Mutating a nanobody against a MADF domain-containing protein

The target is a MADF domain-containing protein from Neoptera.

Target sequence: MANLIKFGSTEVFKFIEIYRSHECLWDTSNQNYKNRDMRNAALSSFAEELGIDGFGPKEITTKIKNIRSQYLQEKKKIRASTGTGSSTEDVYHPKLQWFNLLDSFLVASAEPRTTCSNLVS

Starting nanobody: QVQLQESGGGLVQAGGSLRLSCAASGTISSKSSMGWYRQAPGKERELVAGITSRGGTMYADSVKSRFTISRDNAKNTVYLQMNSLKPEDTAVYYCAAFIYRKKFSEYWGQGTQVTVSS

Co-folded model of the target and the binder:
């Protein structure tokens, strides 16, 4: 059973915090964001910092894709729940344990909303 | 070098509350994160709650709405408010800090015992 490392809360917290520390892997404004050599170096460092046997750069890349996909699906649910006629009590609340961790830095890499009419807190 | 000092542990009856504190000495950067972990006898150390410098939080499912992690950056201190305590919460609770400068580094406190009697 290849690469069936189960990530509980302990593993996923560390994974996300290491991810956050490697800005070229997620921050589109980082000067090395499109730099293949720098991204590969970051993934190698990530693998060393994570320290899980058999969990190298390829497995990390796949895990990042999965985590970002789940995060974006939760973001979609929130946006859909804040449409016309919605109140704050009707807003969808994310169910992913780690949603707030990713939202704390992945929102900053997207263009921020500048309108004062956004009632979501 | 970062040193972490936990306090607030002790013996409490089921249904009771405790507040753990972890004071960090040394420089804690704005890119750090801190967390509470616990280890019961015969079990692996597990995350209880984590908090980033920007206020992002994460909780283990077993403590979800019962525990609240918070951070006072002016005091370099992280807190764990533990409500509705259960005997299953009995463990040594450790404070940890994750700090990135040139590489990712982990710092750990000595631990504080929490015992919840039925």
């Amino acid at each position: 059973m290849a690469n069936l490392i189960k990530f509980g809360s302990t593993e996923v917290f560390k994974f996300i915090e290491i991810y956050r520390s490697h800005e070229c892997l997620w921050d589109t404004s980082n000067q090395n964001y499109k730099n293949r050599d720098m991204r590969n170096a970051a993934l190698s460092s990530f693998a060393e910092e994570l320290g899980i046997d058999g969990f190298g750069p390829k497995e990390i890349t796949t895990k990042i894709k999965n985590i970002r996909s789940q995060y974006l699906q939760e973001k979609k649910k929130i946006r859909a729940s804040t449409g016309t006629g919605s109140s704050t009590e009707d807003v969808y609340h994310p169910k992913l344990q780690w949603f707030n961790l990713l939202d704390s830095f992945l929102v900053a890499s997207a263009e921020p909303r500048t309108t004062c009419s956004n009632l979501v807190s | 070098q970062v040193q972490l000092q936990e306090s607030g542990g002790g013996l409490v009856q089921a249904g009771g509350s405790l507040r753990l504190s972890c004071a960090a000495s040394g420089t804690i950067s704005s890119k750090s994160s801190m967390g509470w972990y616990r280890q019961a006898p015969g079990k692996e150390r597990e995350l209880v709650a984590g908090i980033t410098s920007r206020g992002g939080t994460m909780y283990a499912d077993s403590v979800k709405s019962r525990f609240t992690i918070s951070r006072d950056n002016a005091k370099n201190t992280v807190y764990l408010q533990m409500n509705s305590l259960k005997p299953e919460d009995t463990a040594v609770y450790y404070c940890a800090a994750f700090i990135y400068r040139k590489k990712f580094s982990e710092y750990w406190g000595q631990g504080t015992q929490v015992t919840v009697s039925s």

All structures and outcomes here are computed predictions, untested by experiment.

1. S33N+S53R+F98Y. The binder's Ser33, in CDR1, hydrogen-bonds to target Glu17; Ser53, in CDR2, has no steady partner; and Phe98, in CDR3, rests on target Phe13, Lys14 and Glu17. Bearing these mutations, the binder is predicted to bind far less strongly, so the start remains the parent sequence. Asn33 adds a hydrogen bond to target Arg20, but Arg53 puts a positive charge near that same arginine, and binder Lys31 loses its contacts. Repulsion may contribute.

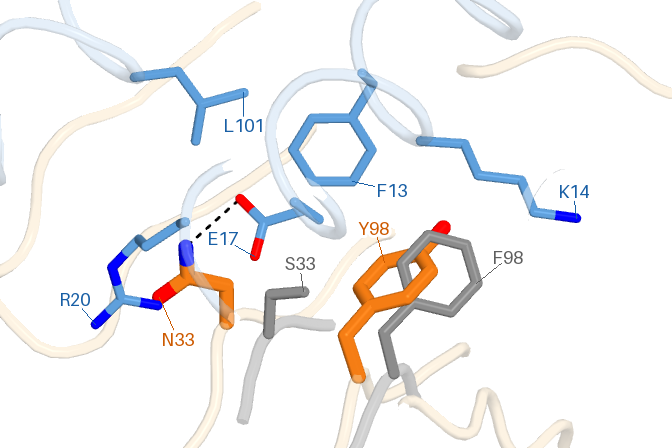
F98Y and S33N near target Phe13, Glu17 and Arg20, with old side chains gray, new ones orange and target residues blue. Here and below, any dashes link polar atoms that lie close in one sampled model; the text follows the consensus of the predictions, so the two can differ.

2. G50F+G56E+T57I. In CDR2, Gly50 grazes target Phe13, while Gly56 and Thr57 lightly touch the patch around target Asn100 and Leu101. Assessed for binding, the variant is predicted to fall far below the parent sequence and is dropped. It has no reliable placement on the target, so its contacts are unknown, though a ring replacing glycine could crowd the interface.

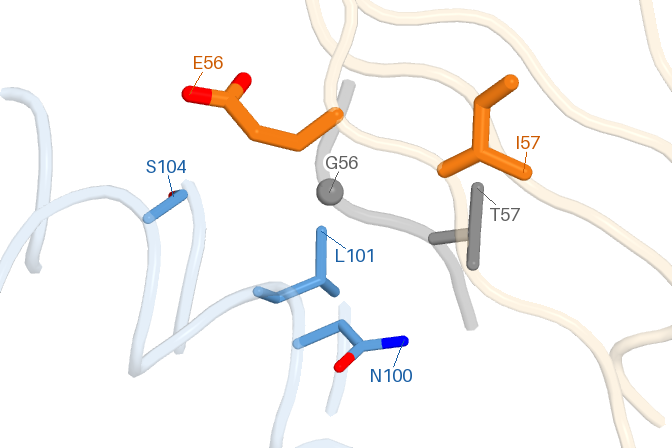
G56E and T57I beside target Asn100, Leu101 and Ser104.

3. G50D+F104Y. Gly50 lies by target Phe13. Phe104, in CDR3, sits against target Lys14, Glu17, Ile18 and Glu49, with a backbone hydrogen bond to the last. Upon mutation, the complex is expected to form far less readily, and the parent sequence stays. No dependable binding mode emerges. Burying a charge beside an aromatic ring could be costly, as could tyrosine's added hydroxyl.

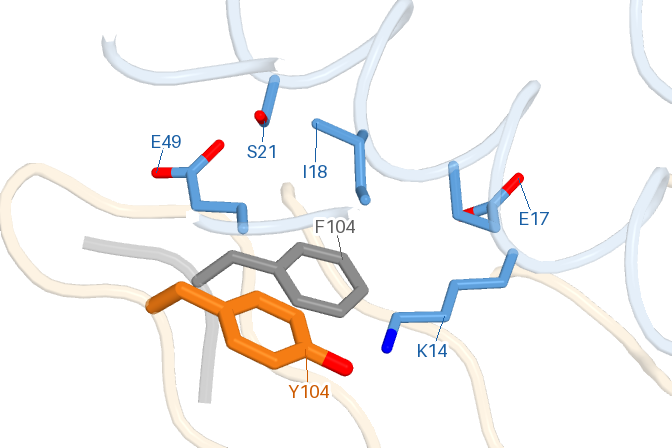
F104Y, laid onto the parent's pose, among target Lys14, Glu17, Ile18 and Glu49.

4. K31R+T57L. Lys31, in CDR1, makes a backbone hydrogen bond to target Arg20 and a salt bridge with target Glu23, while Thr57 skims target Gln97, Asn100 and Leu101. The predicted effect is a probable wash, and neither mutation is kept. Arg31 preserves lysine's interactions, Leu57 remains peripheral, and binder Arg54 gains contact with target Ser104. Retaining the charge at 31 probably helps keep the difference small.

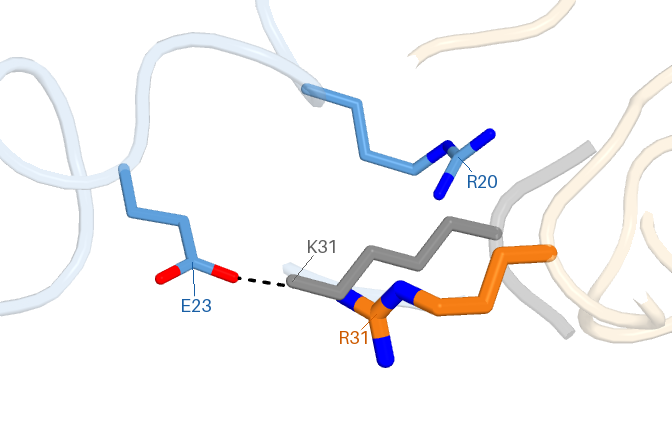
K31R with target Arg20 and Glu23.

5. G50Y+G56K. Both glycines only brush the target, Gly50 at Phe13 and Gly56 at Asn100, Leu101 and Ser104. This pair greatly weakens predicted affinity and is discarded. Tyr50 hydrogen-bonds to target Glu17 and meets target Leu101, while Lys56 hardly engages. The binder shifts, and its Ser33 loses hold of Glu17, suggesting that the ring fits only by displacing existing contacts.

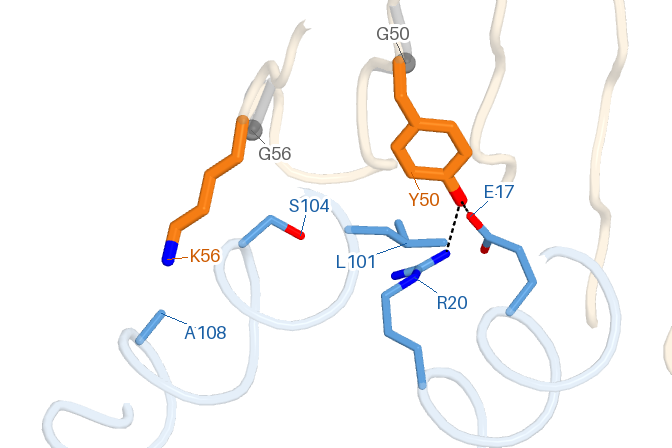
G50Y and G56K near target Glu17, Leu101 and Ser104, with the old binder laid onto the new pose.

6. M58Q+Y59T+F104I. Met58, in CDR2, nestles among target Ser9, Val12, Phe13, Gln97, Trp98 and Leu101. Tyr59 just reaches target Gln97, and Phe104 covers the patch around target Ile18. With these substitutions, the binder is predicted to bind much more weakly, so none is retained. Its position becomes uncertain. Polar glutamine plausibly suits the largely hydrophobic pocket poorly, and isoleucine lacks phenylalanine's broad face.

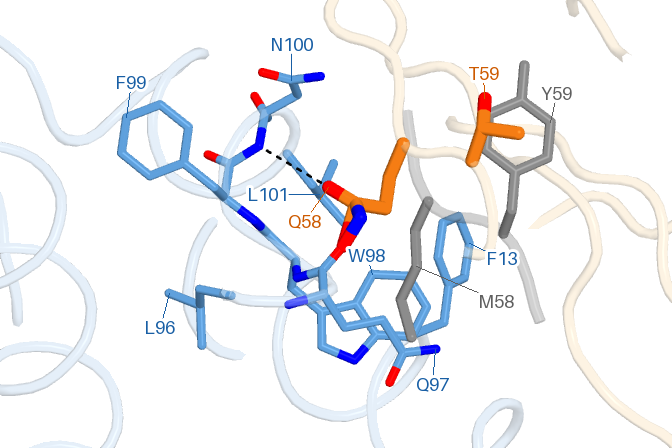
M58Q and Y59T near target Phe13, Gln97, Trp98 and Leu101.

7. F98Y+R101D+S105K. Within CDR3, Phe98 contacts target Phe13, Lys14 and Glu17, whereas Arg101 and Ser105 have no lasting partners. In modelled binding, the variant roughly matches the parent sequence, which stays. Tyr98 keeps the same neighbors and the new charges remain unengaged, which may be why they are tolerated.

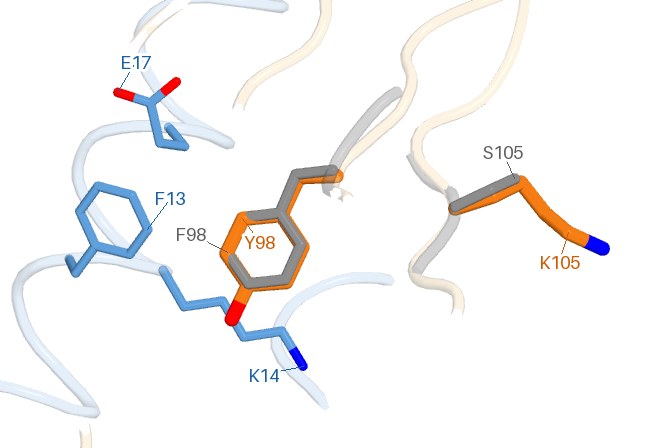
F98Y and S105K, shown with target Phe13, Lys14 and Glu17.

8. G50V+S53T+G56N. Gly50 and Gly56 make glancing contacts around target Phe13 and Leu101, respectively, and Ser53 has no steady contact. After these changes, the complex is predicted to form much less readily, and the variant is set aside. There is no trustworthy arrangement to inspect, but the earlier Gly50 variants suggest that even valine may be too large there.

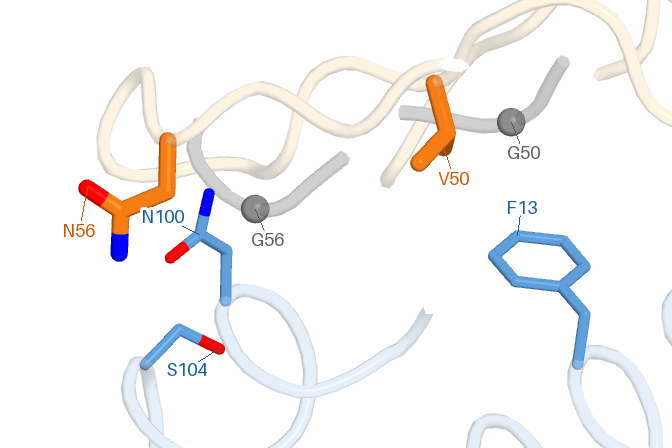
G56N and G50V with target Phe13, Asn100 and Ser104.

9. S29F+G56A+F98Y. Ser29, in CDR1, has no regular partner; Gly56 skims target Asn100, Leu101 and Ser104; and Phe98 lies on target Phe13, Lys14 and Glu17. The computed verdict is a probable improvement, and this becomes the parent sequence. Phe29 stays unengaged, Ala56 still touches lightly, and Tyr98 keeps Phe13 and Lys14. Binder Ser33 gains a hydrogen bond to target Arg20, while binder Lys31 releases target Arg20 and Glu23. These contacts do not clearly explain the gain, and no single mutation can be credited.

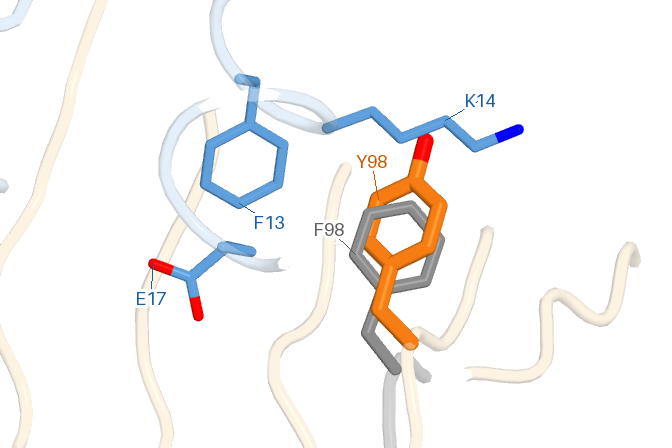
F98Y beside target Phe13, Lys14 and Glu17.

10. S33Y+M58L. Ser33 now hydrogen-bonds to target Glu17 and Arg20, and Met58 occupies the pocket by target Phe13 and Trp98. Together the mutations sharply reduce predicted affinity and are not kept. No convincing complex results. Tyrosine may overfill position 33, and branched leucine may fit less well than flexible methionine.

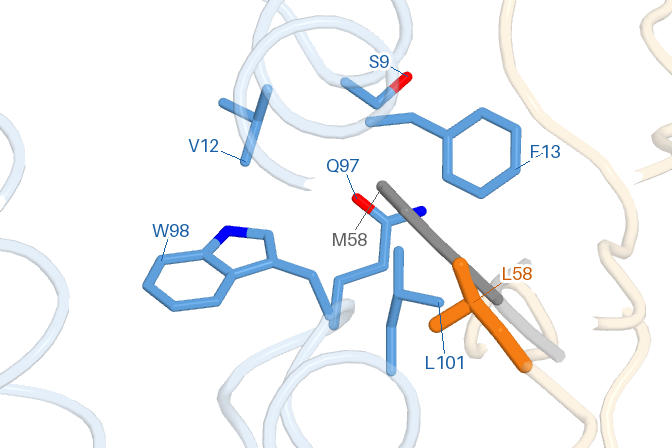
M58L among target Val12, Phe13, Trp98 and Leu101.

11. M34V+M58K. Met34, in CDR1, scarcely reaches target Phe13, which also lines the pocket holding Met58. Carrying this pair, the binder is expected to bind far less strongly, leaving the parent sequence in place. The new contacts cannot be assigned reliably. Lysine is long and flexible like methionine, but burying its charge would probably be expensive.

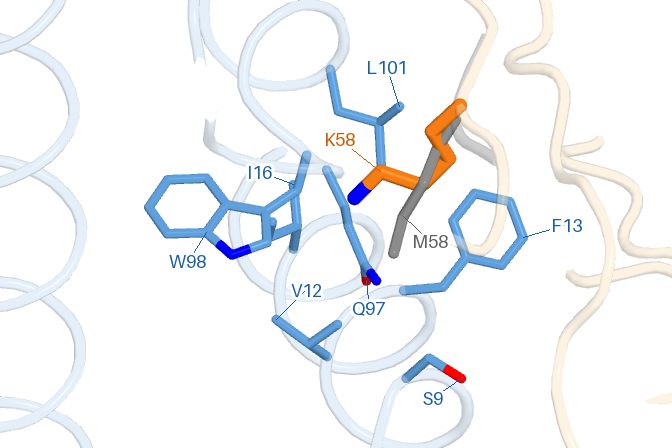
M58K, overlaid on the parent's pose, near target Val12, Phe13, Trp98 and Leu101.

12. T52R+F104L. Thr52, in CDR2, loosely borders target Glu17, Arg20 and Leu101, while Phe104 spans target Lys14, Glu17, Ile18 and Glu49. Predicted binding is far weaker than for the parent sequence, and both are dropped. In a shifted pose, Arg52 forms a salt bridge with Glu17 and a hydrogen bond to target Ser104, but approaches the positive Arg20. Leu104 retains only Ile18. Repulsion and lost packing probably outweigh the new bonds.

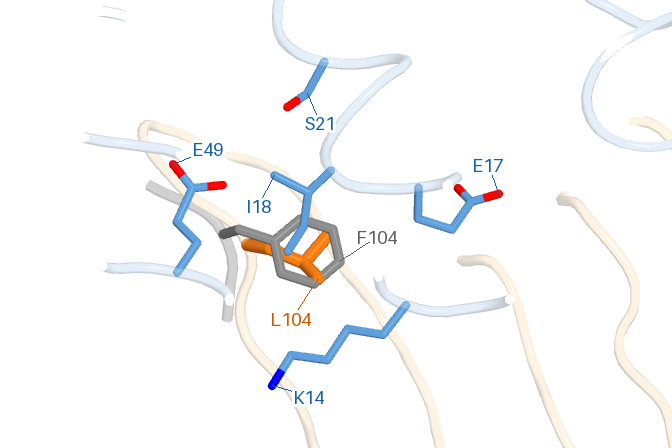
F104L with target Lys14, Glu17, Ile18 and Glu49.

13. S33A+T52N. Ser33 hydrogen-bonds to target Glu17 and Arg20, both of which Thr52 only grazes. Upon these mutations, the complex is predicted to form more readily, giving a new parent sequence. Ala33 gives up its hydrogen bonds but stays against Glu17. Asn52 hydrogen-bonds to target Glu17 and Ser104 and leans on target Leu101, while binder Arg54 bonds to the backbone of Ser104. The neutral amide seems to take over serine's polar role without bringing a charge near Arg20, although the two mutations' effects cannot be separated.

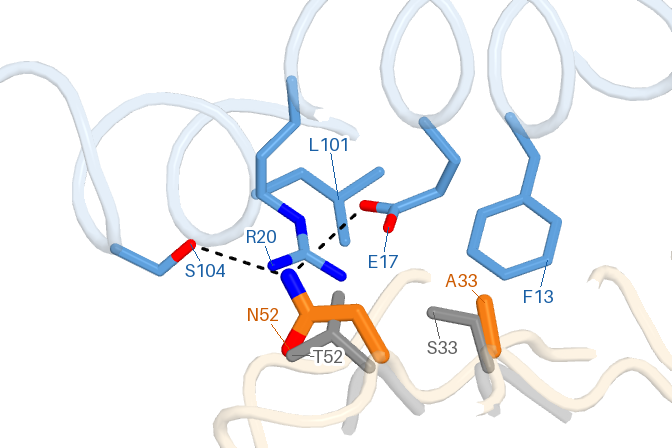
T52N and S33A with target Glu17, Arg20, Leu101 and Ser104.

14. M58I+Y100N+F104R. Met58 fills its pocket, Tyr100 in CDR3 rests on target Ser21, and Phe104 lies across the patch around target Ile18. The prediction is a probable impairment, so the parent sequence stands. Asn100 adds a hydrogen bond to Ser21, but Ile58 no longer reaches target Ser9 or Val12, and Arg104 finds no stable contact. Reduced packing is the likely cost.

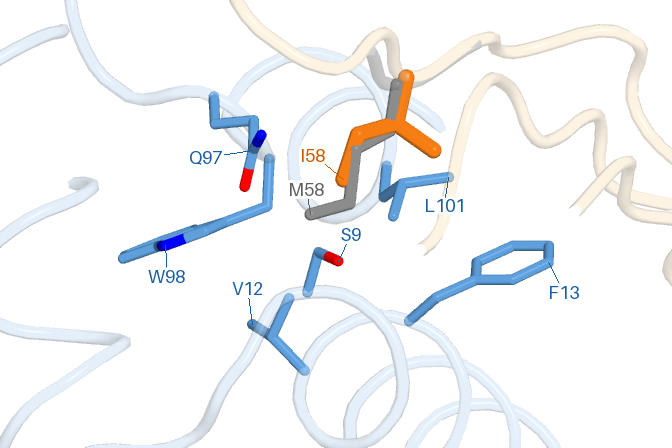
M58I near target Ser9, Val12, Phe13 and Trp98.

15. N52R+T57S. Asn52 links target Glu17 and Ser104, and Thr57 sits at the fringe by target Asn100. This combination lowers predicted affinity steeply and is rejected. With no credible pose, the cause is uncertain, but arginine would remove the amide's bonds and might again be repelled by target Arg20.

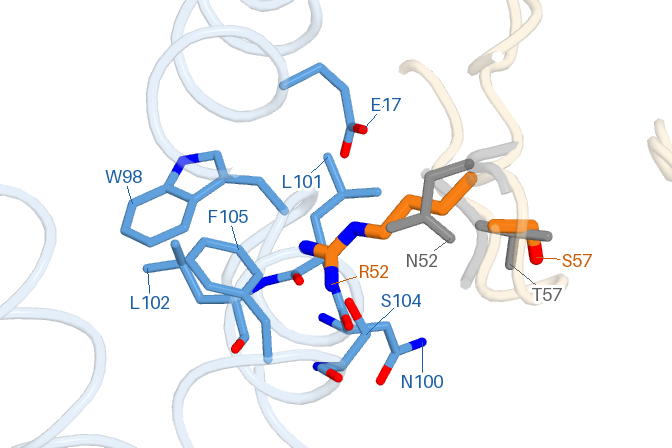
N52R and T57S, laid onto the parent's pose, near target Glu17, Asn100, Leu101 and Ser104.

16. N52Y+Y98Q. Asn52 bonds to target Glu17 and Ser104, while Tyr98 presses against target Phe13 and Lys14. Bearing both mutations, the binder is modelled as binding far less strongly, and neither is carried forward. Its placement is unresolved. Tyrosine may be too bulky at 52, and glutamine removes the aromatic surface at 98.

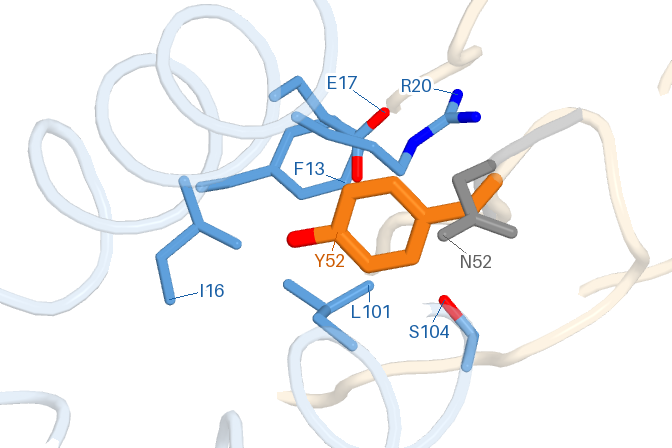
N52Y, overlaid on the parent's pose, with target Glu17, Arg20, Leu101 and Ser104.

The best design comes from trial 13 and carries S29F+S33A+T52N+G56A+F98Y. It is predicted to bind far better than the start, with a confidently modelled interface.

Final nanobody: QVQLQESGGGLVQAGGSLRLSCAASGTIFSKSAMGWYRQAPGKERELVAGINSRGATMYADSVKSRFTISRDNAKNTVYLQMNSLKPEDTAVYYCAAYIYRKKFSEYWGQGTQVTVSS

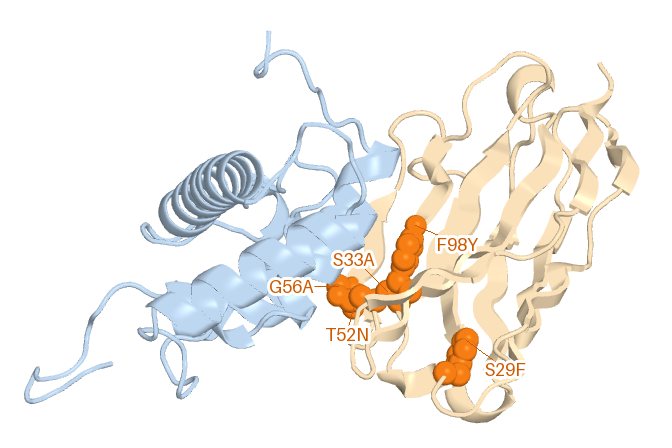
The whole final complex, with the target pale blue, the binder pale orange and side chains that differ from the start as orange spheres.

The predictions favor a binder with two hydrophobic anchors: flexible Met58 in the pocket around target Val12, Phe13, Trp98 and Leu101, and aromatic Phe104 across target Lys14, Glu17, Ile18 and Glu49. Every variant replacing either fares worse, though always alongside other mutations. An aromatic residue at binder position 98, phenylalanine or tyrosine, suits target Phe13 and Lys14.

Around these, the predictions favor compact binder residues: glycine at 50, alanine at 33, alanine at 56 against target Asn100 and Leu101, and a neutral asparagine at 52 joining target Glu17 and Ser104. Supporting contacts, never varied here, pair binder Leu47 with target Phe13, binder Asp61 with target Gln97, and binder Glu106 with target Lys14. The changes to avoid appear to be any side chain at 50, bulk at 33 or 52, polar or branched replacements for Met58, loss of phenylalanine at 104, and additional positive charge at 52 or 53, beside target Arg20.